Designing a minibinder against NifZ

The binder covers a mixed surface on the nitrogen fixation protein NifZ from Gammaproteobacteria: leucines on strands, a tryptophan and a proline in loops, and several acidic side chains. The starting design, a 66-residue minibinder, meets this surface with strands and loops of its own.

Target sequence: MLIDTLAPGDIIYAADDIVNDGSLPGLPDDALIAEKDRRGVIINTGHLEENPDKVLVLVRFETGVAAGELGPAVACWPDELYIPMDNMN

Starting binder: QVRYRAYILFREPLANGNTRAILAVSREKTPPGRRPRYAPFDVELDKDGRIVASDSPFLEPLDLLQ

Modelled complex:
């Protein structure tokens, strides 16, 4: 995935189900954060200050309840996401 | 006791001398063969690094960090 082409406001999609694997203290284990192919909006991209190789993408996924409604921001690994084909340039 | 670790993804100085930051928070120890899932928190930090404000969805996990 071409992480350096992503900017706040860009559209992105979940490449597979994104779930809480028990690492997030405020959410139940196995909570579904986004189903595969769920559309989301990039809030920001960044990396852990102590390890620049660990790149994270903050995404708000559409909730599917009201048109255009966005859920809370989640930090995703780049390989958990895919971009629309027309933005691959 | 469960320990959590917070990393800074982004920081921005505020006019009041505090810092706005996005934290990535996870359990300190990730099971072998798994990648951490980070919970992002939008926080305000004072000059000592203490959380003085945060977005509400994850406030309880942030209390565990203090």
């Amino acid at each position: 995935m071409l992480i350096d082409t992503l900017a706040p406001g860009d559209i992105i999609y979940a490449a597979d189900d994104i779930v809480n694997d028990g690492s997030l203290p405020g959410l139940p284990d196995d909570a579904l954060i986004a189903e595969k192919d769920r559309r989301g909006v990039i809030i920001n991209t960044g990396h852990l200050e102590e390890n620049p190789d660990k790149v994270l993408v903050l995404v708000r996924f559409e909730t599917g309840v009201a048109a255009g409604e966005l859920g809370p921001a989640v930090a995703c690994w780049p390989d958990e996401l895919y971009i629309p084909m027309d933005n691959m340039n | 006791q469960v320990r959590y670790r917070a990393y800074i993804l982004f920081r921005e100085p505020l006019a009041n001398g505090n810092t706005r930051a996005i934290l990535a928070v996870s359990r300190e120890k990730t099971p072998p063969g798994r990648r951490p899932r980070y919970a992002p928190f939008d926080v305000e930090l004072d000059k000592d690094g203490r959380i003085v404000a945060s977005d509400s969805p994850f406030l309880e996990p942030l209390d565990l960090l203090q």

All structures and binding changes here come from a computer model's assessment of each variant, not from measurement. Each round makes replacements in the parent, the best binder so far.

Round 1. Problem: Binder loop residue R37 lies against target S23 and L24, hydrogen-bonds to the A75 backbone and forms a salt bridge with E80. What does R37Y do? Solution: It is predicted to weaken binding, and the binder has no reliable placement. A rigid ring may fit poorly where arginine can bend.

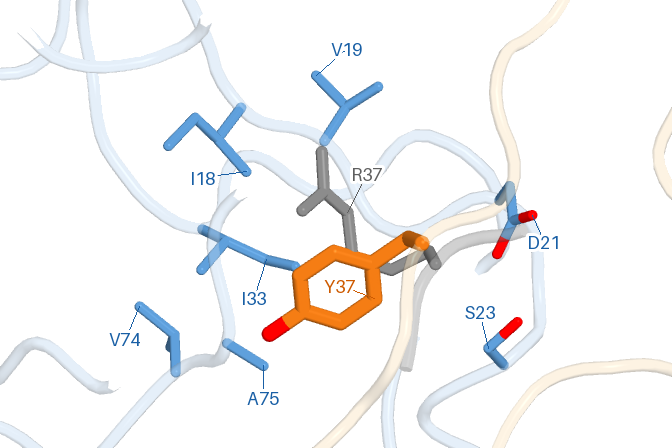
Binder R37Y near target D21, S23 and A75, with the old side chain gray, the new one orange and target residues blue. In every panel, a dashed line is a polar contact in that particular model; the description keeps to bonds found in a majority of the models.

Round 2. Problem: In the binder, loop residue T30 has no stable contact, the P36 backbone hydrogen-bonds to target W77, and third-strand A39 touches target L24. How does T30I+P36Y+A39G fare? Solution: It scores below the parent, with an uncertain pose. Removing proline and adding glycine may loosen this stretch, though the effects cannot be separated.

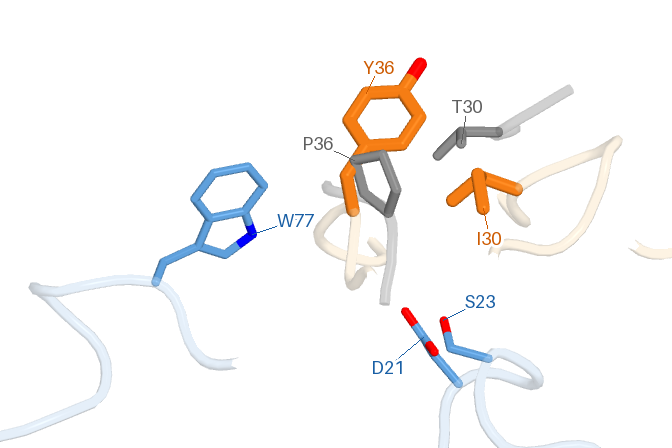
Binder P36Y and T30I with target D21, S23 and W77.

Round 3. Problem: R37M removes the binder charge that pairs with target E80. What follows? Solution: Predicted binding is essentially unchanged, so the parent stays. Methionine rests against target V19, N20, S23, L24 and I33, while binder F58 gains contact with target G26. Packing by a flexible side chain apparently offsets the lost polar bonds.

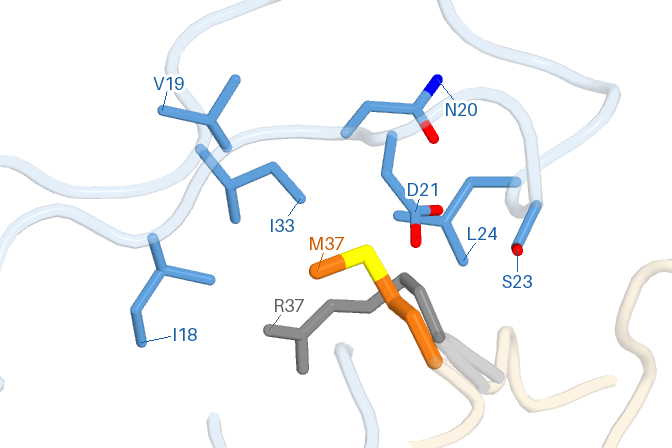
Binder R37M among target V19, N20, S23, L24 and I33.

Round 4. Problem: Binder loop residue K29 has no lasting partner, while P36 and A39 meet target W77 and L24. What comes of K29E+P36Y+A39G? Solution: Predicted affinity decreases, and no dependable pose emerges. The pair shared with round 2 is suspect, although extra negative charge could also be unwelcome near this acidic target.

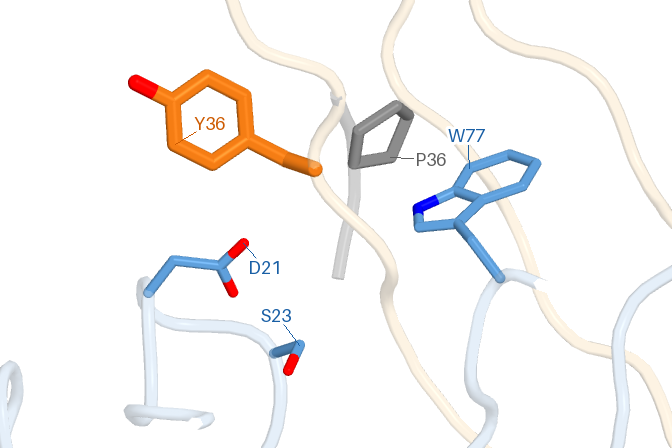
Binder P36Y with target D21, S23 and W77.

Round 5. Problem: Binder loop residue E60, like T30, lacks a regular contact, whereas P36 bonds to target W77. Where does T30I+P36Y+E60P rank? Solution: About level with the parent, which is kept. Y36 retains the backbone bond. Binder P60 and F41 reach target P25 and binder F58 meets target G26, but binder L9 leaves target L58. This hints that A39G hurts in the earlier combinations, unless E60P compensates for the tyrosine here.

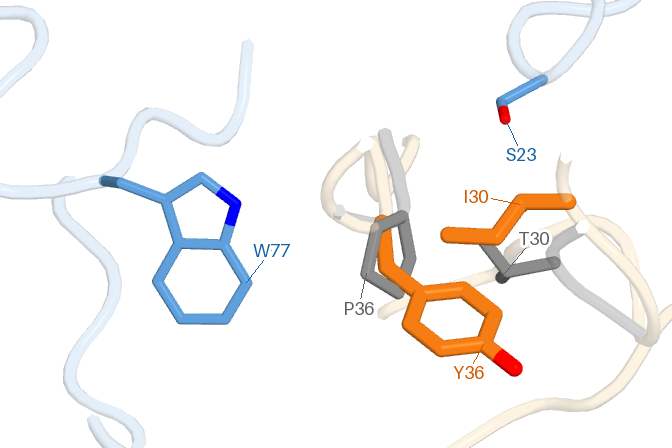
Binder P36Y and T30I with target S23 and W77.

Round 6. Problem: On the binder's first strand, Y4 touches target P25 and F10 grazes target N44, while loop residue R37 pairs with target E80. What does Y4F+F10I+R37S do? Solution: Predicted binding is reduced, leaving the pose unresolved. Serine may be too short to replace arginine's packing, but the other replacements could contribute.

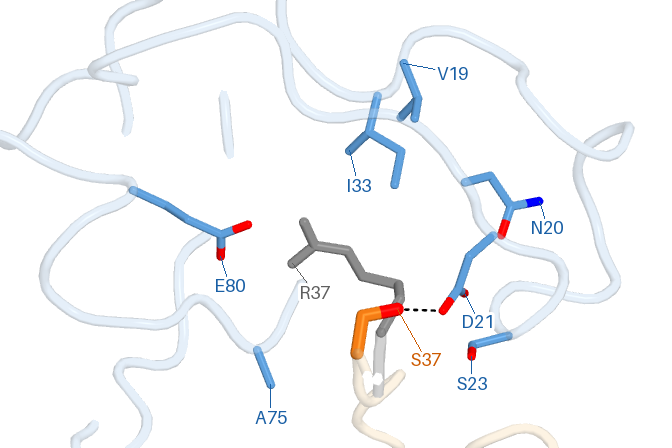
Binder R37S near target S23, A75 and E80.

Round 7. Problem: R37E reverses the binder charge facing target E80. How does it compare? Solution: It ranks lower and cannot be placed with confidence. Since neutral methionine is tolerated, the likely trouble is putting a carboxylate near target E80 and D21.

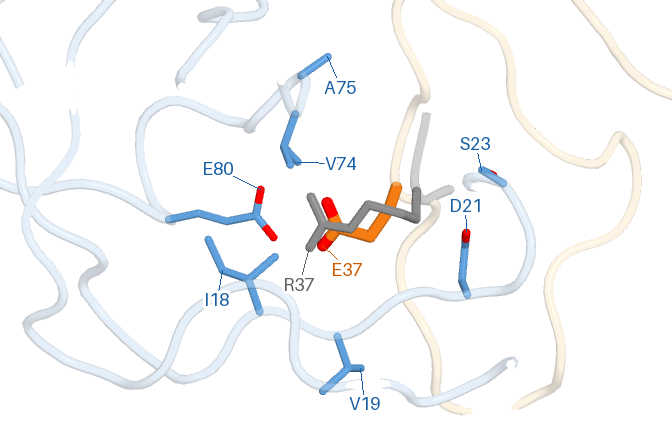
Binder R37E near target D21, A75 and E80.

Round 8. Problem: Binder I8, on the first strand, pairs backbones with target E49. Binder P40, on the third, touches target L58, A73 and V74, and loop residue P61 has no settled contact. What about I8T+P40V+P61R? Solution: It scores about the same and is not adopted. T8 keeps the backbone bond, which apparently does not require isoleucine, and V40 meets target L58 and A75. Binder R11 gains packing, while Y4 and L9 lose some.

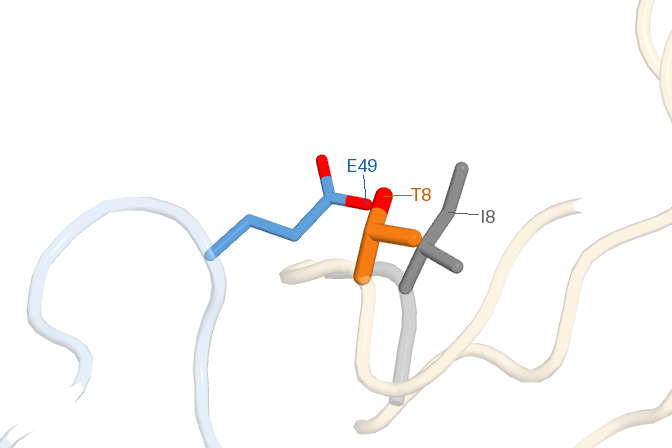
Binder I8T beside target E49.

Round 9. Problem: On the binder's strands, R11 forms a salt bridge with target E49, R27 contacts target G22 and S23, and P40 touches target L58. What does R11I+R27I+P40V bring? Solution: Predicted affinity decreases, with no trustworthy pose. P40V is tolerated in round 8's combination, so losing the arginines' charge and hydrogen bonding is the likelier cause.

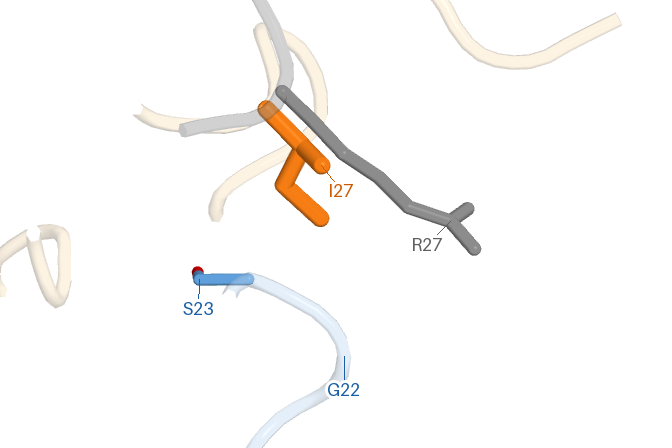
Binder R27I beside target G22 and S23.

Round 10. Problem: Binder P36 holds target W77 through a backbone hydrogen bond. What does P36Q do? Solution: It is predicted to strengthen binding, and this variant becomes the parent. The bond persists. Binder Y4 trades target P25 for a hydrogen bond to G22, binder S26 bonds to target S23, and binder L9 reaches target H47. Glutamine adds no contact itself, so releasing proline's constraint may let the binder settle differently.

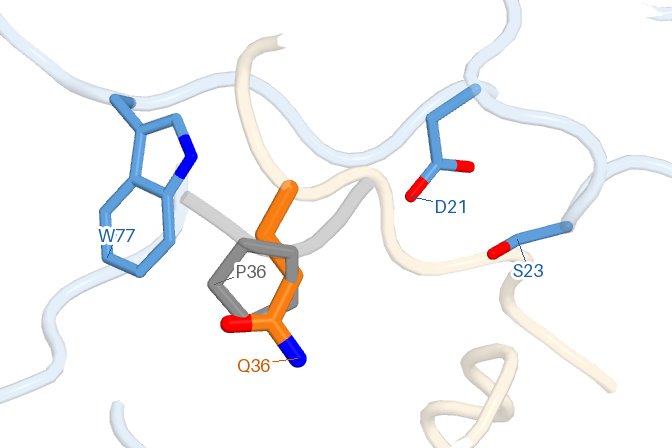
Binder P36Q with target D21, S23 and W77.

Round 11. Problem: Binder loop residue R35 lies against target W77 and E80 and forms a salt bridge with D79. How does R35H fare? Solution: It scores far below the parent, and its placement is uncertain. Shorter and mostly neutral, histidine probably cannot both cover the tryptophan and pair with the aspartate.

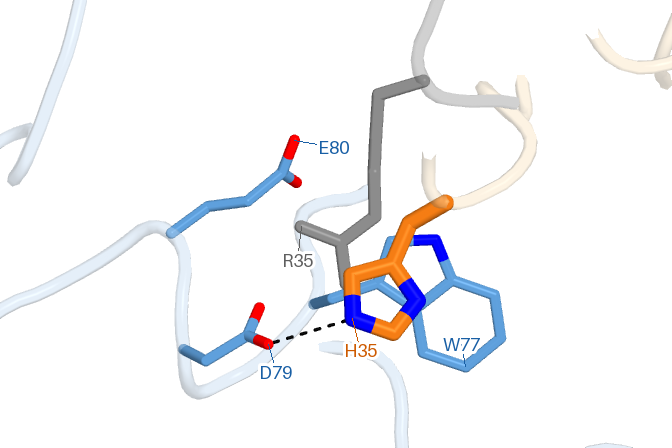
Binder R35H with target W77, D79 and E80.

Round 12. Problem: Binder Y7, on the first strand, rests on target L48 and E50, while binder loop residues L64 and L65 make no consistent contact. What follows from Y7D+L64I+L65V? Solution: Predicted binding is greatly improved, and all three replacements are carried forward. D7 keeps the packing and hydrogen-bonds to the backbone of target E49, E50 and N51, plus the N51 side chain. A carboxylate suits backbone NH groups, and I64 and V65 remain unengaged, so D7 is the plausible source, though it is not tested alone.

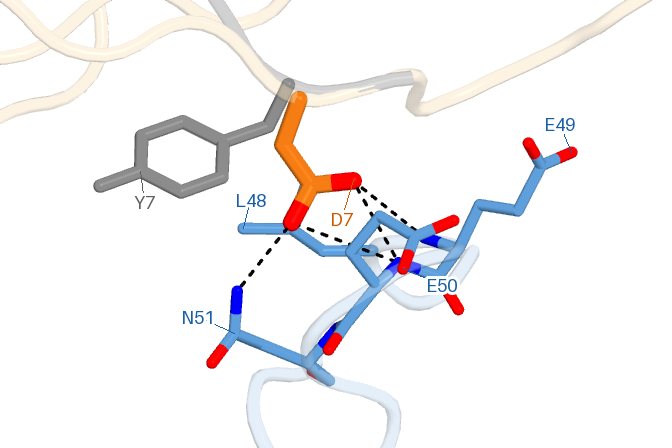
Binder Y7D with target L48, E49, E50 and N51.

Round 13. Problem: Binder D7 bonds to that target loop, second-strand V25 brushes target S23, and loop residue R34 touches target D21 and pairs with D30. Where does D7N+V25M+R34Y rank? Solution: Lower than the parent. N7 keeps the packing without the hydrogen bonds, M25 stays marginal, and Y34 touches target V19, D21 and D30 with no salt bridge. Either lost charge could explain the result.

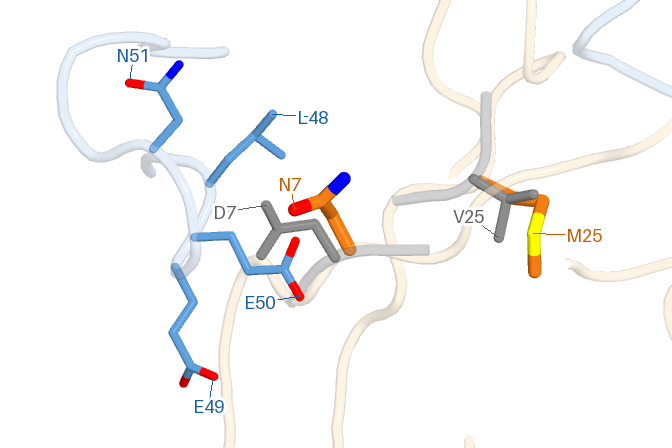
Binder D7N and V25M with target L48, E49, E50 and N51.

Round 14. Problem: Binder I8 pairs with target E49, and binder L9 nestles among target G46, H47, L48, L56 and L58. Binder loop residue Y38 contacts target L48, K54, L56 and W77. What does I8N+L9M+Y38Q do? Solution: It is predicted to weaken binding. N8 adds a hydrogen bond to target E49, but M9 and Q38 cover less surface, and binder D7 loses its bonds to target N51. Poorer packing over the leucines may outweigh the new bond.

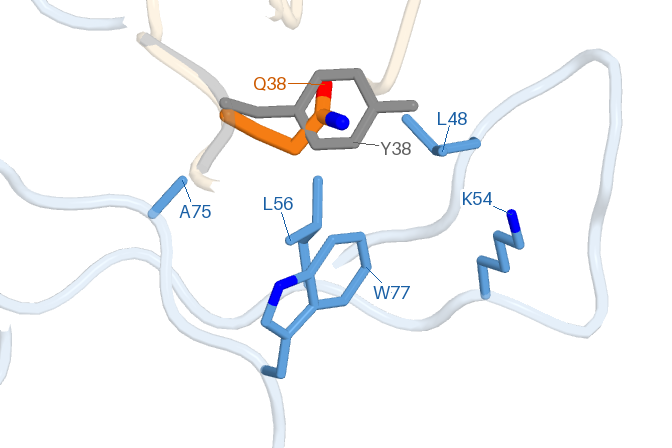
Binder Y38Q with target L48, K54, L56 and W77.

Round 15. Problem: Binder Q36 meets target W77 only through its backbone. What is the effect of Q36Y? Solution: Predicted affinity decreases sharply. Tyrosine keeps that bond, leans on target W77 and hydrogen-bonds to K54, while binder R37 and F58 lose their packing against target L24 and G26, respectively. The ring may displace its neighbors, but the contacts do not explain so large a drop.

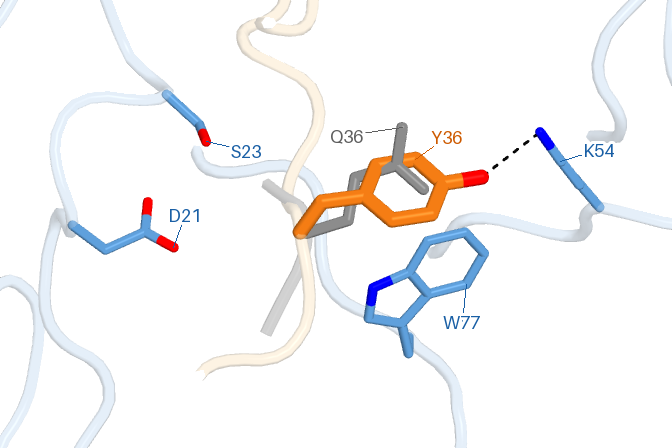
Binder Q36Y with target D21, S23, K54 and W77.

Round 16. Problem: Binder loop residue E60 has no persistent target partner. What does E60P do alone? Solution: It ranks far lower. P60 only skims target P25, which does not account for the loss. Proline may restrict the loop unfavorably in this parent, although round 5's combination tolerates it.

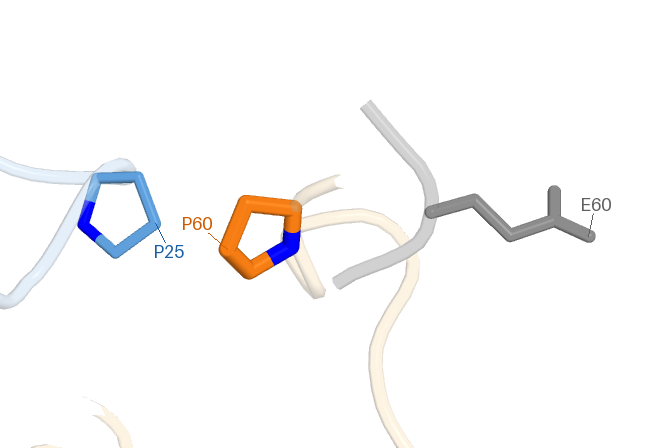
Binder E60P near target P25, with the old binder laid onto the new pose.

The best design is that of round 12, carrying Y7D+P36Q+L64I+L65V. It ranks far higher than the start, and its interface is predicted with confidence.

Final binder: QVRYRADILFREPLANGNTRAILAVSREKTPPGRRQRYAPFDVELDKDGRIVASDSPFLEPLDIVQ

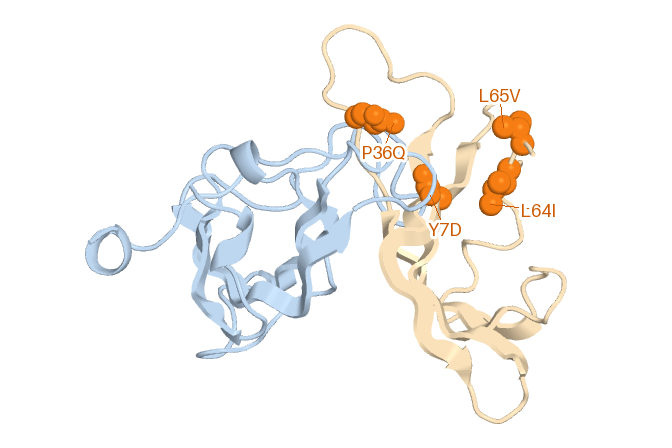
The final complex, with the target pale blue, the binder pale orange and side chains that differ from the start as orange spheres.

The predictions favor a binder whose first strand follows target G46 to N51: aspartate at position 7 to accept hydrogen bonds, a backbone bond from position 8, and leucine at 9 against the target's leucines, which binder Y38 also covers. They favor arginine at 35, beside target W77 and D79. Binder arginines at 11, 27 and 34 pair with target E49, D29 and D30, though their value is tested only in combinations. Binder position 37 appears to need a long, flexible side chain, either arginine or methionine, and position 36 does better with glutamine than with proline or tyrosine. The predictions argue against glutamate or tyrosine at 37, histidine at 35, proline at 60 in the final design and, less certainly, glycine at 39.